Scientist: Our starting design is an 80-residue minibinder against SdhE, an FAD assembly factor from Gammaproteobacteria.

Target: MSEQNLNAEEHIRRLRWHCRRGIKEVEVLLVPFFEERYTQLNPQDQQRFELLLEQHDVDMFEWFTHRSKPEDPDLAHIVSLVLSRVGS

Starting binder: QKKEFERRKKRKLRKARRVYRIIKKKATKENARKFLEIIRKLEKAETEDEYDLYSLLAYILAYNFLGMDPNILFDMLFAD

Co-folded model of the target and the binder:
């Protein structure tokens, strides 16, 4: 077993924990996106997702419901990816 | 707790069915069918996670299918 596999598992556990949010509507988008898509994202989009997890729940809720848009293009990109999983 | 969940679900379903009537008039038959499937899943929801997921999916699909002002749509589906 490689040290890289253990570190990746620890990183995954930390991110999974961070997907839990106080606004449940945000959590129900983040958790399934993480479980279904995160490990398949390219490294830049993985970094964008990690940046997204640092944002406030209220801001994300407004972004996910299209009531505001992120000013940061990296956030705008990852918000669109999260929504693309559910909105086809 | 269980009674309150069922009341919230019934209220959400009434709002979703009202939006469905708009979707039937304005969107494709396929999109109306997809939205109805979400209503059926919401009817069958037994947990808060399922309720929250399908309530939000109803919103996202309605937004995509109708192109409605998101503040108006949010009020239709989430406001009490």
């Amino acid at each position: 077993m490689s040290e890289q596999n253990l570190n990746a598992e620890e990183h995954i556990r930390r991110l999974r924990w961070h997907c839990r949010r106080g606004i449940k509507e945000v959590e129900v988008l983040l958790v399934p996106f993480f479980e279904e898509r995160y490990t398949q994202l390219n490294p830049q989009d993985q970094q964008r997702f990690e940046l997204l997890l640092e944002q406030h729940d209220v801001d994300m809720f407004e972004w996910f419901t299209h009531r505001s848009k992120p000013e940061d293009p990296d956030l705008a990109h990852i918000v669109s990816l999260v929504l693309s999983r559910v909105g086809s | 707790q269980k009674k309150e969940f069922e009341r919230r679900k019934k209220r959400k379903l009434r709002k979703a069915r009202r939006v469905y009537r708009i979707i039937k008039k304005k969107a494709t038959k396929e999109n109306a069918r997809k939205f109805l499937e979400i209503i059926r899943k919401l009817e069958k929801a037994e947990t808060e996670d399922e309720y929250d997921l399908y309530s939000l999916l109803a919103y996202i699909l309605a937004y995509n299918f109708l192109g409605m002002d998101p503040n108006i749509l949010f009020d239709m589906l989430f406001a009490d």

How does it sit?

Colleague: Mostly through its third helix. Binder Leu56 rests against target Glu25 and Leu29, while binder Leu57 and Ile60 meet target Val86 and Leu83. Binder Tyr59 and Tyr63, with Pro70 and Phe74 from the fourth helix, cover target Phe61, Thr65, His66 and Arg67. All the structures and binding effects we discuss are computed, not measured.

Scientist: Take K12F. Binder Lys12, in the first helix, has no steady target contact. Which binds more strongly, the variant or the start?

Colleague: The start is predicted to, so it remains the incumbent, our best design so far. The variant cannot be placed confidently on the target, and the contacts don't explain why.

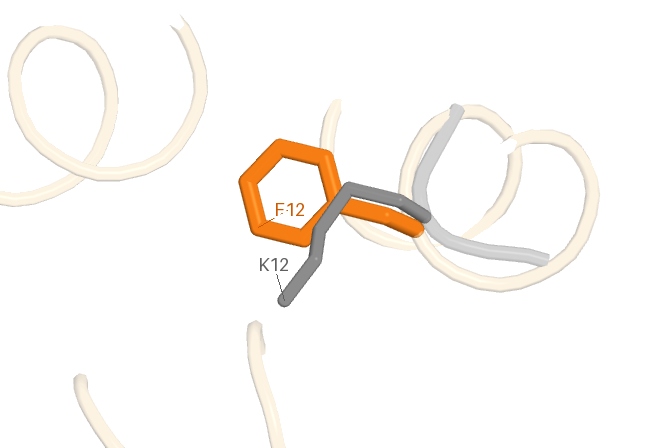
K12F laid onto the starting pose, with the old side chain gray and the new orange; target residues, blue in close-ups, are too distant to appear. Here and below, any dashes link polar atoms that lie close in one sampled model; the text follows the consensus of the predictions, so the two can differ.

Scientist: L56M changes the leucine lying against target Glu25 and Leu29. True or false: it binds less tightly than the incumbent.

Colleague: False; it is predicted to bind far more tightly and becomes the incumbent. Methionine touches target Glu25, Val28 and Thr65, and binder Ile60 picks up target Leu29. The longer, flexible side chain probably fits between the target helices better than branched leucine.

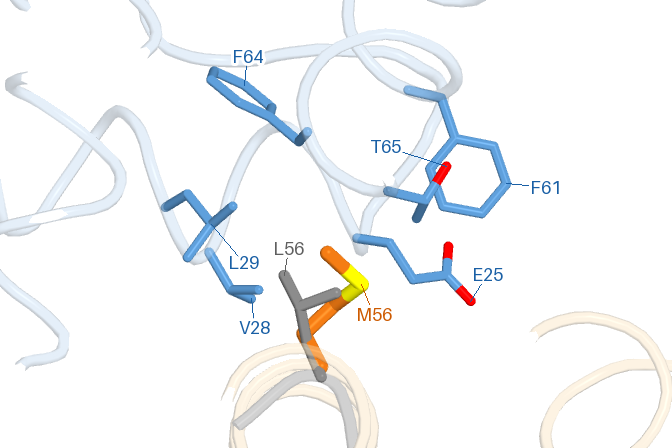
L56M among target Glu25, Val28, Leu29, Phe61, Phe64 and Thr65.

Scientist: Binder Asn64 hydrogen-bonds to the backbone of target Gly87. As we decide what to keep, should N64H bind worse than the incumbent?

Colleague: Yes, far worse in the prediction, so asparagine stays. Histidine finds no lasting contact, and binder Met56 loses target Val28. The bulkier ring may be unable to take up the amide's hydrogen-bonding position.

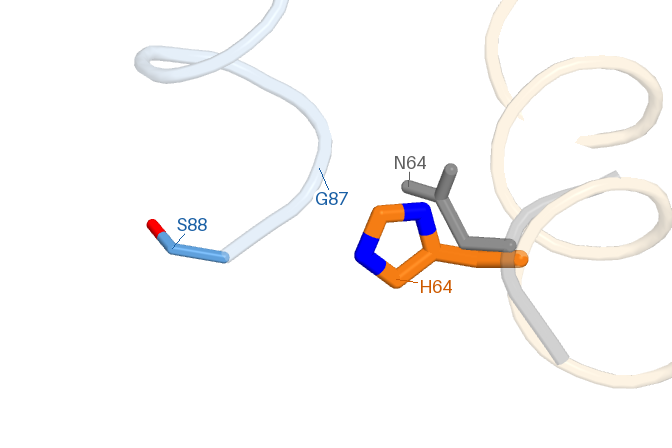
N64H beside target Gly87 and Ser88.

Scientist: Binder Tyr63 leans on target His66, and binder Phe74 on target Phe61, Thr65 and Arg67. Should Y63K/F74L go into affinity maturation?

Colleague: No; it is predicted to undermine binding severely, and there is no reliable pose to inspect. Removing both rings may strip too much cover from that patch, or lysine may be unwelcome near target Arg67. Neither mutation can be blamed alone.

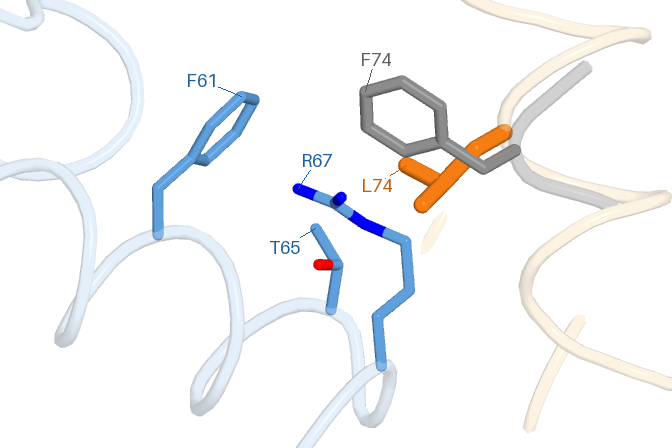
F74L from the double variant, laid onto the incumbent's pose beside target Phe61, Thr65 and Arg67.

Scientist: L57E replaces the leucine touching target Val86. How does it rank against the incumbent?

Colleague: The variant is predicted to be far stronger, making L56M/L57E the incumbent. Glutamate still touches target Val86 and adds a salt bridge to target Arg85. Binder Leu61 also reaches that valine, although binder Met56 loses target Thr65 and binder Asn64 loses its hydrogen bond. The charge pairing plausibly outweighs those losses, while glutamate's methylene groups preserve some packing.

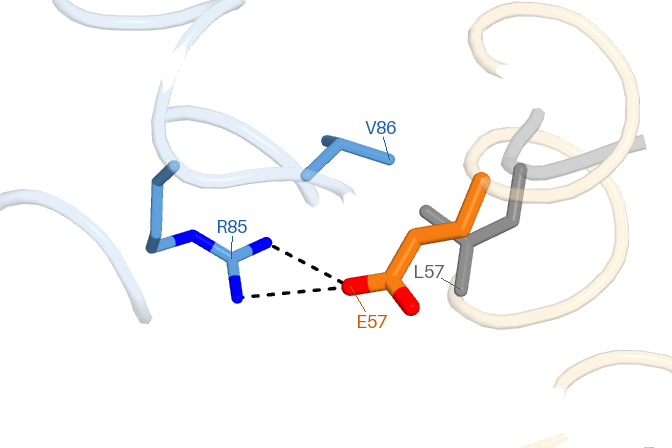
L57E beside target Arg85 and Val86.

Scientist: Binder Ile60 now nestles among target Leu29, Leu83 and Val86. True or false: I60K binds less tightly.

Colleague: True; modelled binding is much weaker, so isoleucine stays. No trustworthy pose emerges, but burying a charge among those hydrophobic side chains would probably be costly, since lysine must shed water to fit.

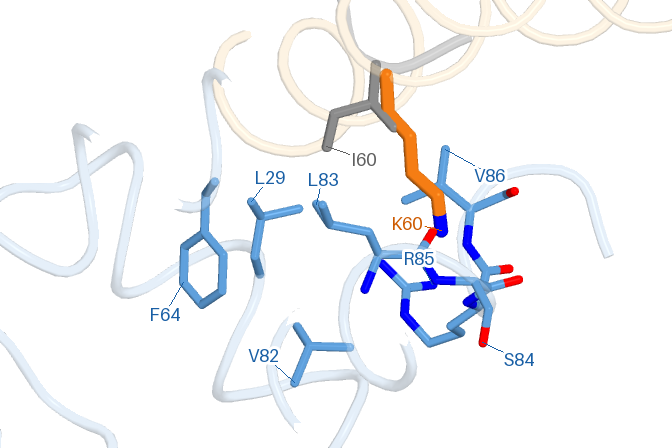
I60K laid onto the incumbent's pose, near target Leu29, Phe64, Leu83 and Val86.

Scientist: Binder Pro70 sits against target His66. Should we expect P70E to bind worse?

Colleague: Yes, it is computed to be worse, and we keep proline. Glutamate touches the same histidine, so the contacts offer little explanation. Proline's rigid backbone may help position the fourth helix.

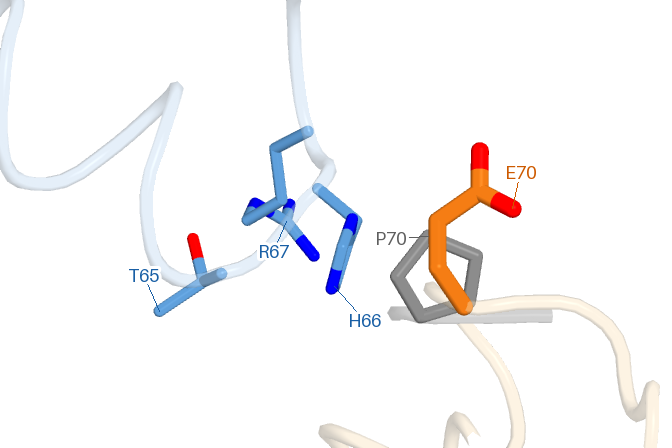
P70E beside target Thr65, His66 and Arg67.

Scientist: Binder Tyr59 lies against target Thr65 and hydrogen-bonds to its backbone. Does Y59W belong in the maturation round?

Colleague: No; predicted binding falls sharply. Tryptophan touches target Thr65 and His66 but lacks the hydrogen bond, and binder Phe74 loses that threonine. A new salt bridge from binder Asp49 to target Lys24 doesn't compensate. Tyrosine's hydroxyl probably reaches the backbone in a way the larger indole cannot.

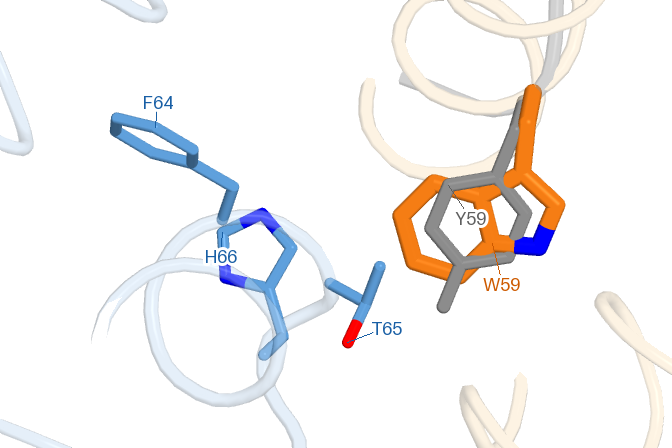
Y59W beside target Phe64, Thr65 and His66.

Scientist: Consider D52Y/F78L. Binder Asp52 only grazes target Lys24 and Val28, and binder Phe78 has no steady contact. Which is stronger, variant or incumbent?

Colleague: The variant is predicted to be stronger, so both mutations join the incumbent. Tyrosine lies along target Lys24, Glu25 and Val28, while the leucine just brushes target Thr65. Binder Asp49 gains a salt bridge to target Lys24, and binder Met56 reaches target Phe61. Fuller packing and removal of an acid near target Glu25 could explain it, though neither mutation is isolated.

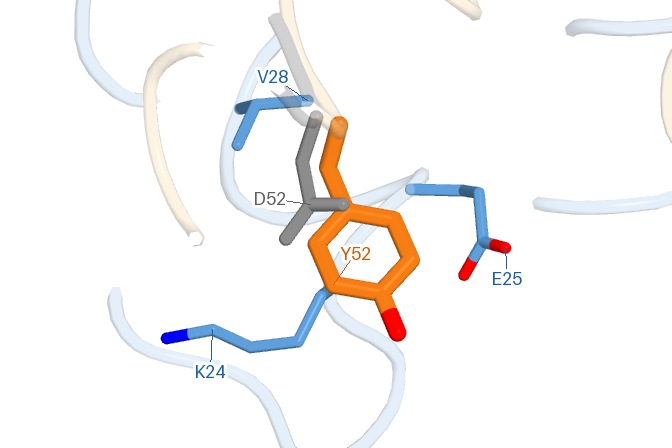
D52Y from the double variant, beside target Lys24, Glu25 and Val28.

Scientist: Y63S removes the ring resting on target His66. True or false: it binds less tightly.

Colleague: False; computed binding is roughly equal, and the incumbent stands. Serine hardly reaches the histidine, and binder Met56 loses target Phe61. The ring's contact apparently contributes little.

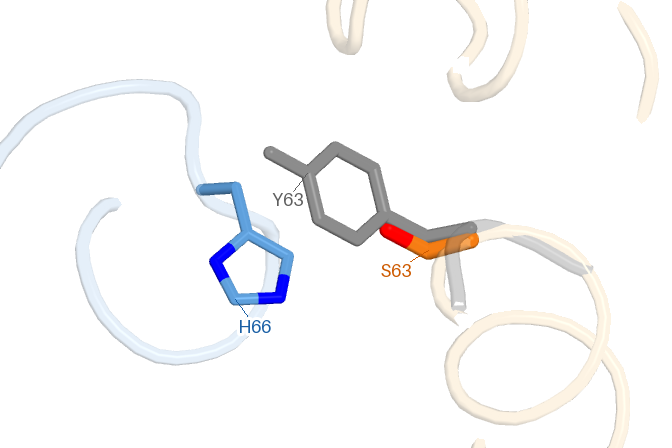
Y63S beside target His66.

Scientist: Binder Leu53 contacts target Val28. Before we choose between them, should L53Y bind worse than the incumbent?

Colleague: No, it is expected to bind about the same, so leucine stays. Tyrosine touches target Val28 and Leu29 and hydrogen-bonds to target Arg85. Binder Met56 and Pro70 gain target Thr65 and Arg67, respectively. However, binder Glu57 loses its salt bridge and binder Leu61 loses target Val86, so the changes may cancel.

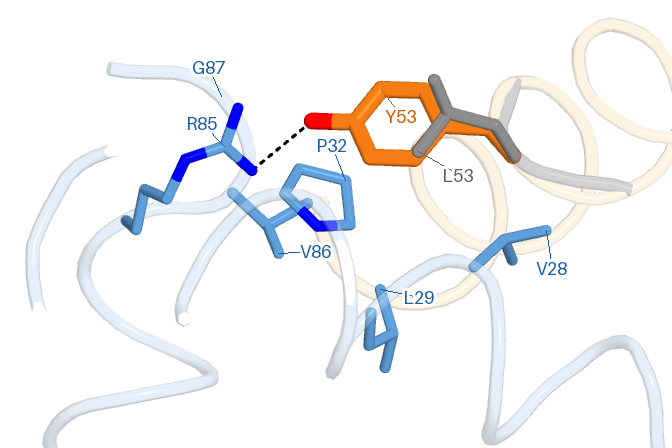
L53Y near target Val28, Leu29, Pro32, Arg85 and Val86.

Scientist: Neither binder Lys29, in the second helix, nor binder Asp80, at the chain's end, steadily touches the target. Should K29E/D80N go forward?

Colleague: No; it is predicted to weaken binding. Neither new residue engages the target, though binder Met56 loses target Phe61. Any effect is presumably indirect, and the contacts don't identify a cause.

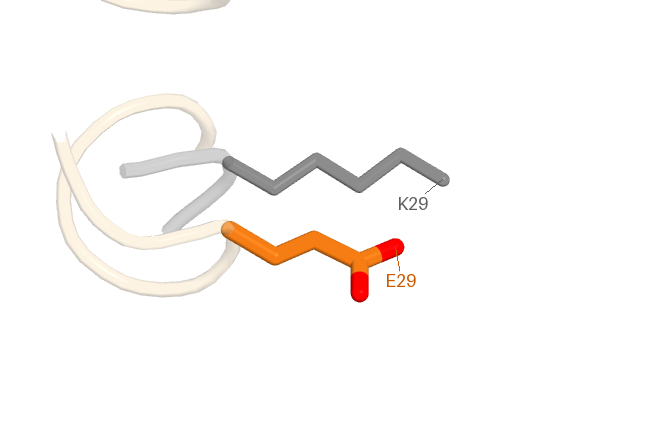
K29E from the double variant, with no target residue near enough to draw.

Scientist: Y63W enlarges the ring against target His66. Which ranks higher?

Colleague: Neither; their predicted binding is equivalent, and tyrosine stays. Tryptophan keeps the same contact. Together with serine, it suggests that size matters little here.

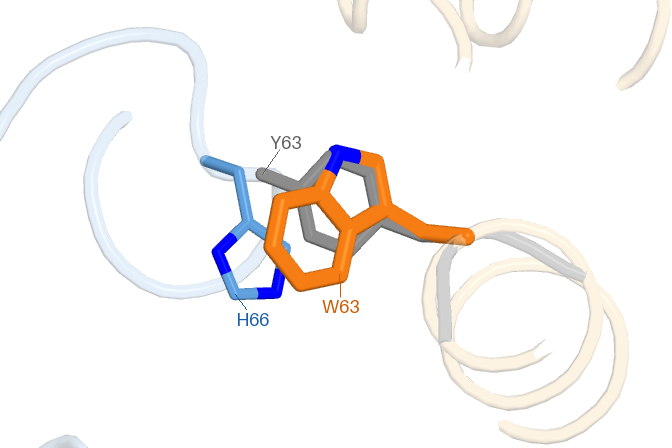
Y63W beside target His66.

Scientist: Binder Tyr52 covers target Lys24, Glu25 and Val28, and binder Met56 meets target Glu25, Val28, Leu29 and Phe61. True or false: Y52E/M56H binds less tightly.

Colleague: True, far less tightly by prediction, so we drop it. Its pose is too uncertain to read. Glutamate might repel target Glu25, and polar histidine might suit the largely hydrophobic site poorly, but their effects can't be separated.

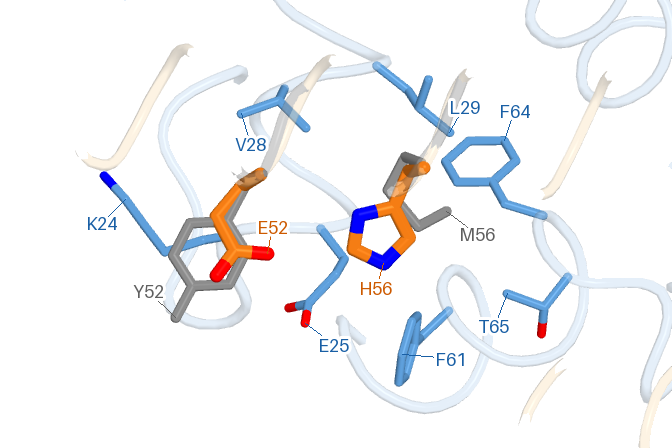
Y52E/M56H laid onto the incumbent's pose, near target Lys24, Glu25, Val28, Leu29 and Phe61.

Scientist: Binder Asp49 forms a salt bridge with target Lys24 but sits near the like charge of target Glu27. Should D49E bind worse?

Colleague: No, modelled binding is about the same, and aspartate stays. Glutamate merely brushes target Val28. The attraction and the repulsion both disappear, perhaps offsetting each other.

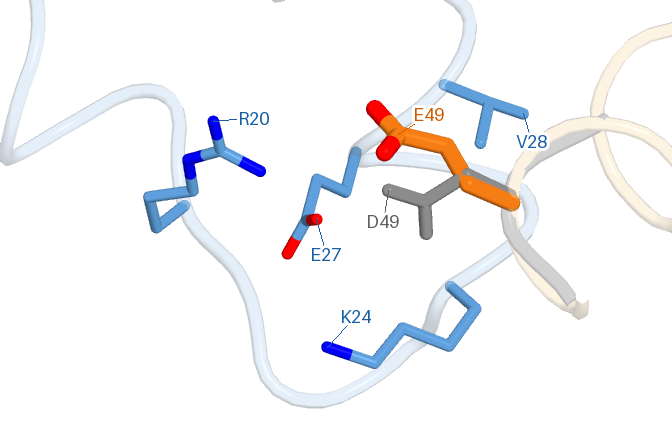
D49E near target Arg20, Lys24, Glu27 and Val28.

Scientist: Y52L replaces the ring lying along target Lys24, Glu25 and Val28. Should it enter maturation?

Colleague: It's optional; predicted binding seems unaffected, so the incumbent keeps tyrosine. Leucine touches the same residues, while binder Asp49 loses both its salt bridge and its unfavorable approach to target Glu27. An uncharged side chain with some bulk appears sufficient, aromatic or not.

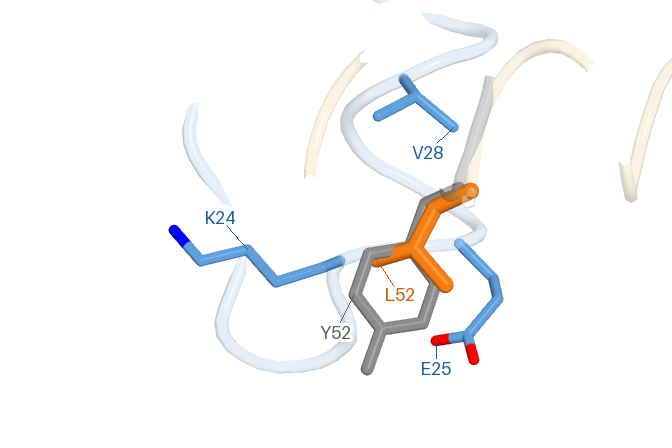
Y52L beside target Lys24, Glu25 and Val28.

Scientist: K34Q/M56L changes a lysine that skims target Gly87, and the methionine against target Glu25, Val28, Leu29 and Phe61. Which design binds more strongly?

Colleague: The incumbent, according to the prediction. Glutamine still skims the glycine, while leucine keeps target Glu25 and Leu29 but misses target Val28 and Phe61. That fits the earlier advantage of L56M alone, although K34Q may contribute.

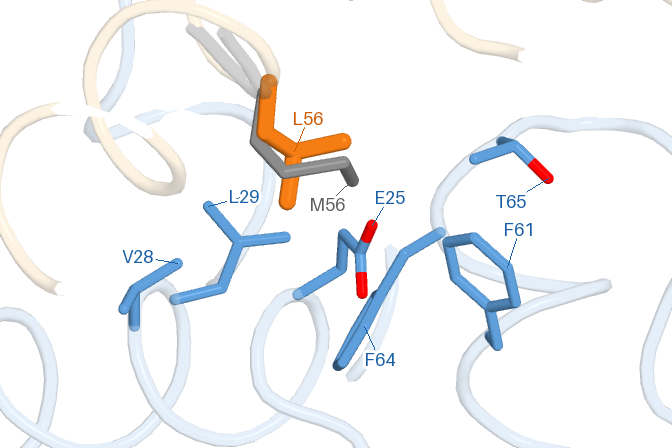
M56L from the double variant, among target Glu25, Val28, Leu29, Phe61, Phe64 and Thr65.

Scientist: F74A removes the ring against target Phe61, Thr65 and Arg67. True or false: it binds less tightly.

Colleague: False; predicted binding is roughly equal, and the incumbent is unchanged. Alanine scarcely reaches target Arg67, but binder Pro70 now contacts it, perhaps compensating. The ring seems less important than its contacts suggest.

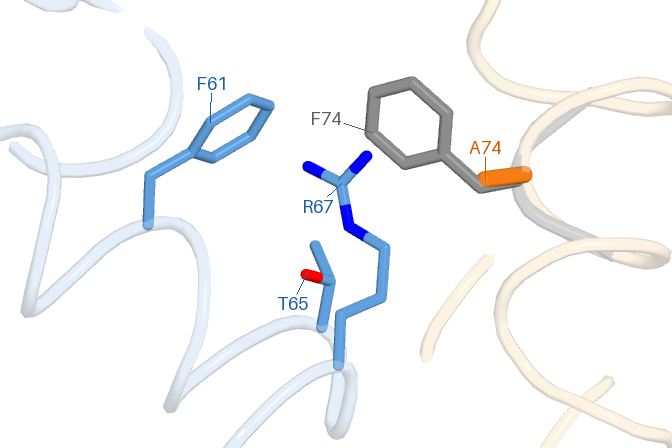
F74A beside target Phe61, Thr65 and Arg67.

Scientist: Which design ranks best overall?

Colleague: The one carrying D52Y/L56M/L57E/F78L. It is predicted to bind far better than the start, and its interface is modelled with confidence.

Final binder: QKKEFERRKKRKLRKARRVYRIIKKKATKENARKFLEIIRKLEKAETEDEYYLYSMEAYILAYNFLGMDPNILFDMLLAD

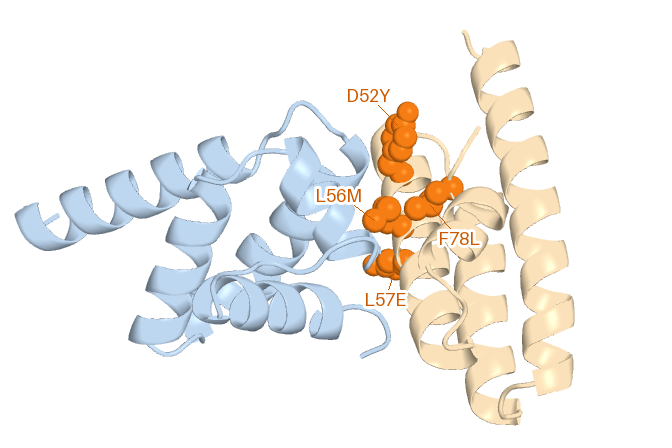
The final complex, with the target pale blue, the binder pale orange and the side chains of D52Y/L56M/L57E/F78L as orange spheres.

Scientist: So what does this target want from a binder?

Colleague: The predictions favor an interface carried by the binder's third helix, with a hydrophobic center and well-placed polar contacts around it. At the center, they favor flexible methionine at 56, reaching target Val28 and Phe61, and isoleucine at 60, against target Leu29, Leu83 and Val86. Beside these, they favor glutamate at 57 to pair with target Arg85, and tyrosine at 59 to hydrogen-bond to the backbone of target Thr65. At 52, near target Glu25, tyrosine and leucine serve equally.

Binder positions 49, 53, 63 and 74 tolerate the single mutations tried, so extra contacts need not mean stronger predicted binding. The predictions argue against lysine at 60, tryptophan at 59, histidine at 64, glutamate at 70 and, for unclear reasons, phenylalanine at 12. They also disfavor Y52E/M56H, Y63K/F74L and K29E/D80N, though those warnings apply to each pair as a whole.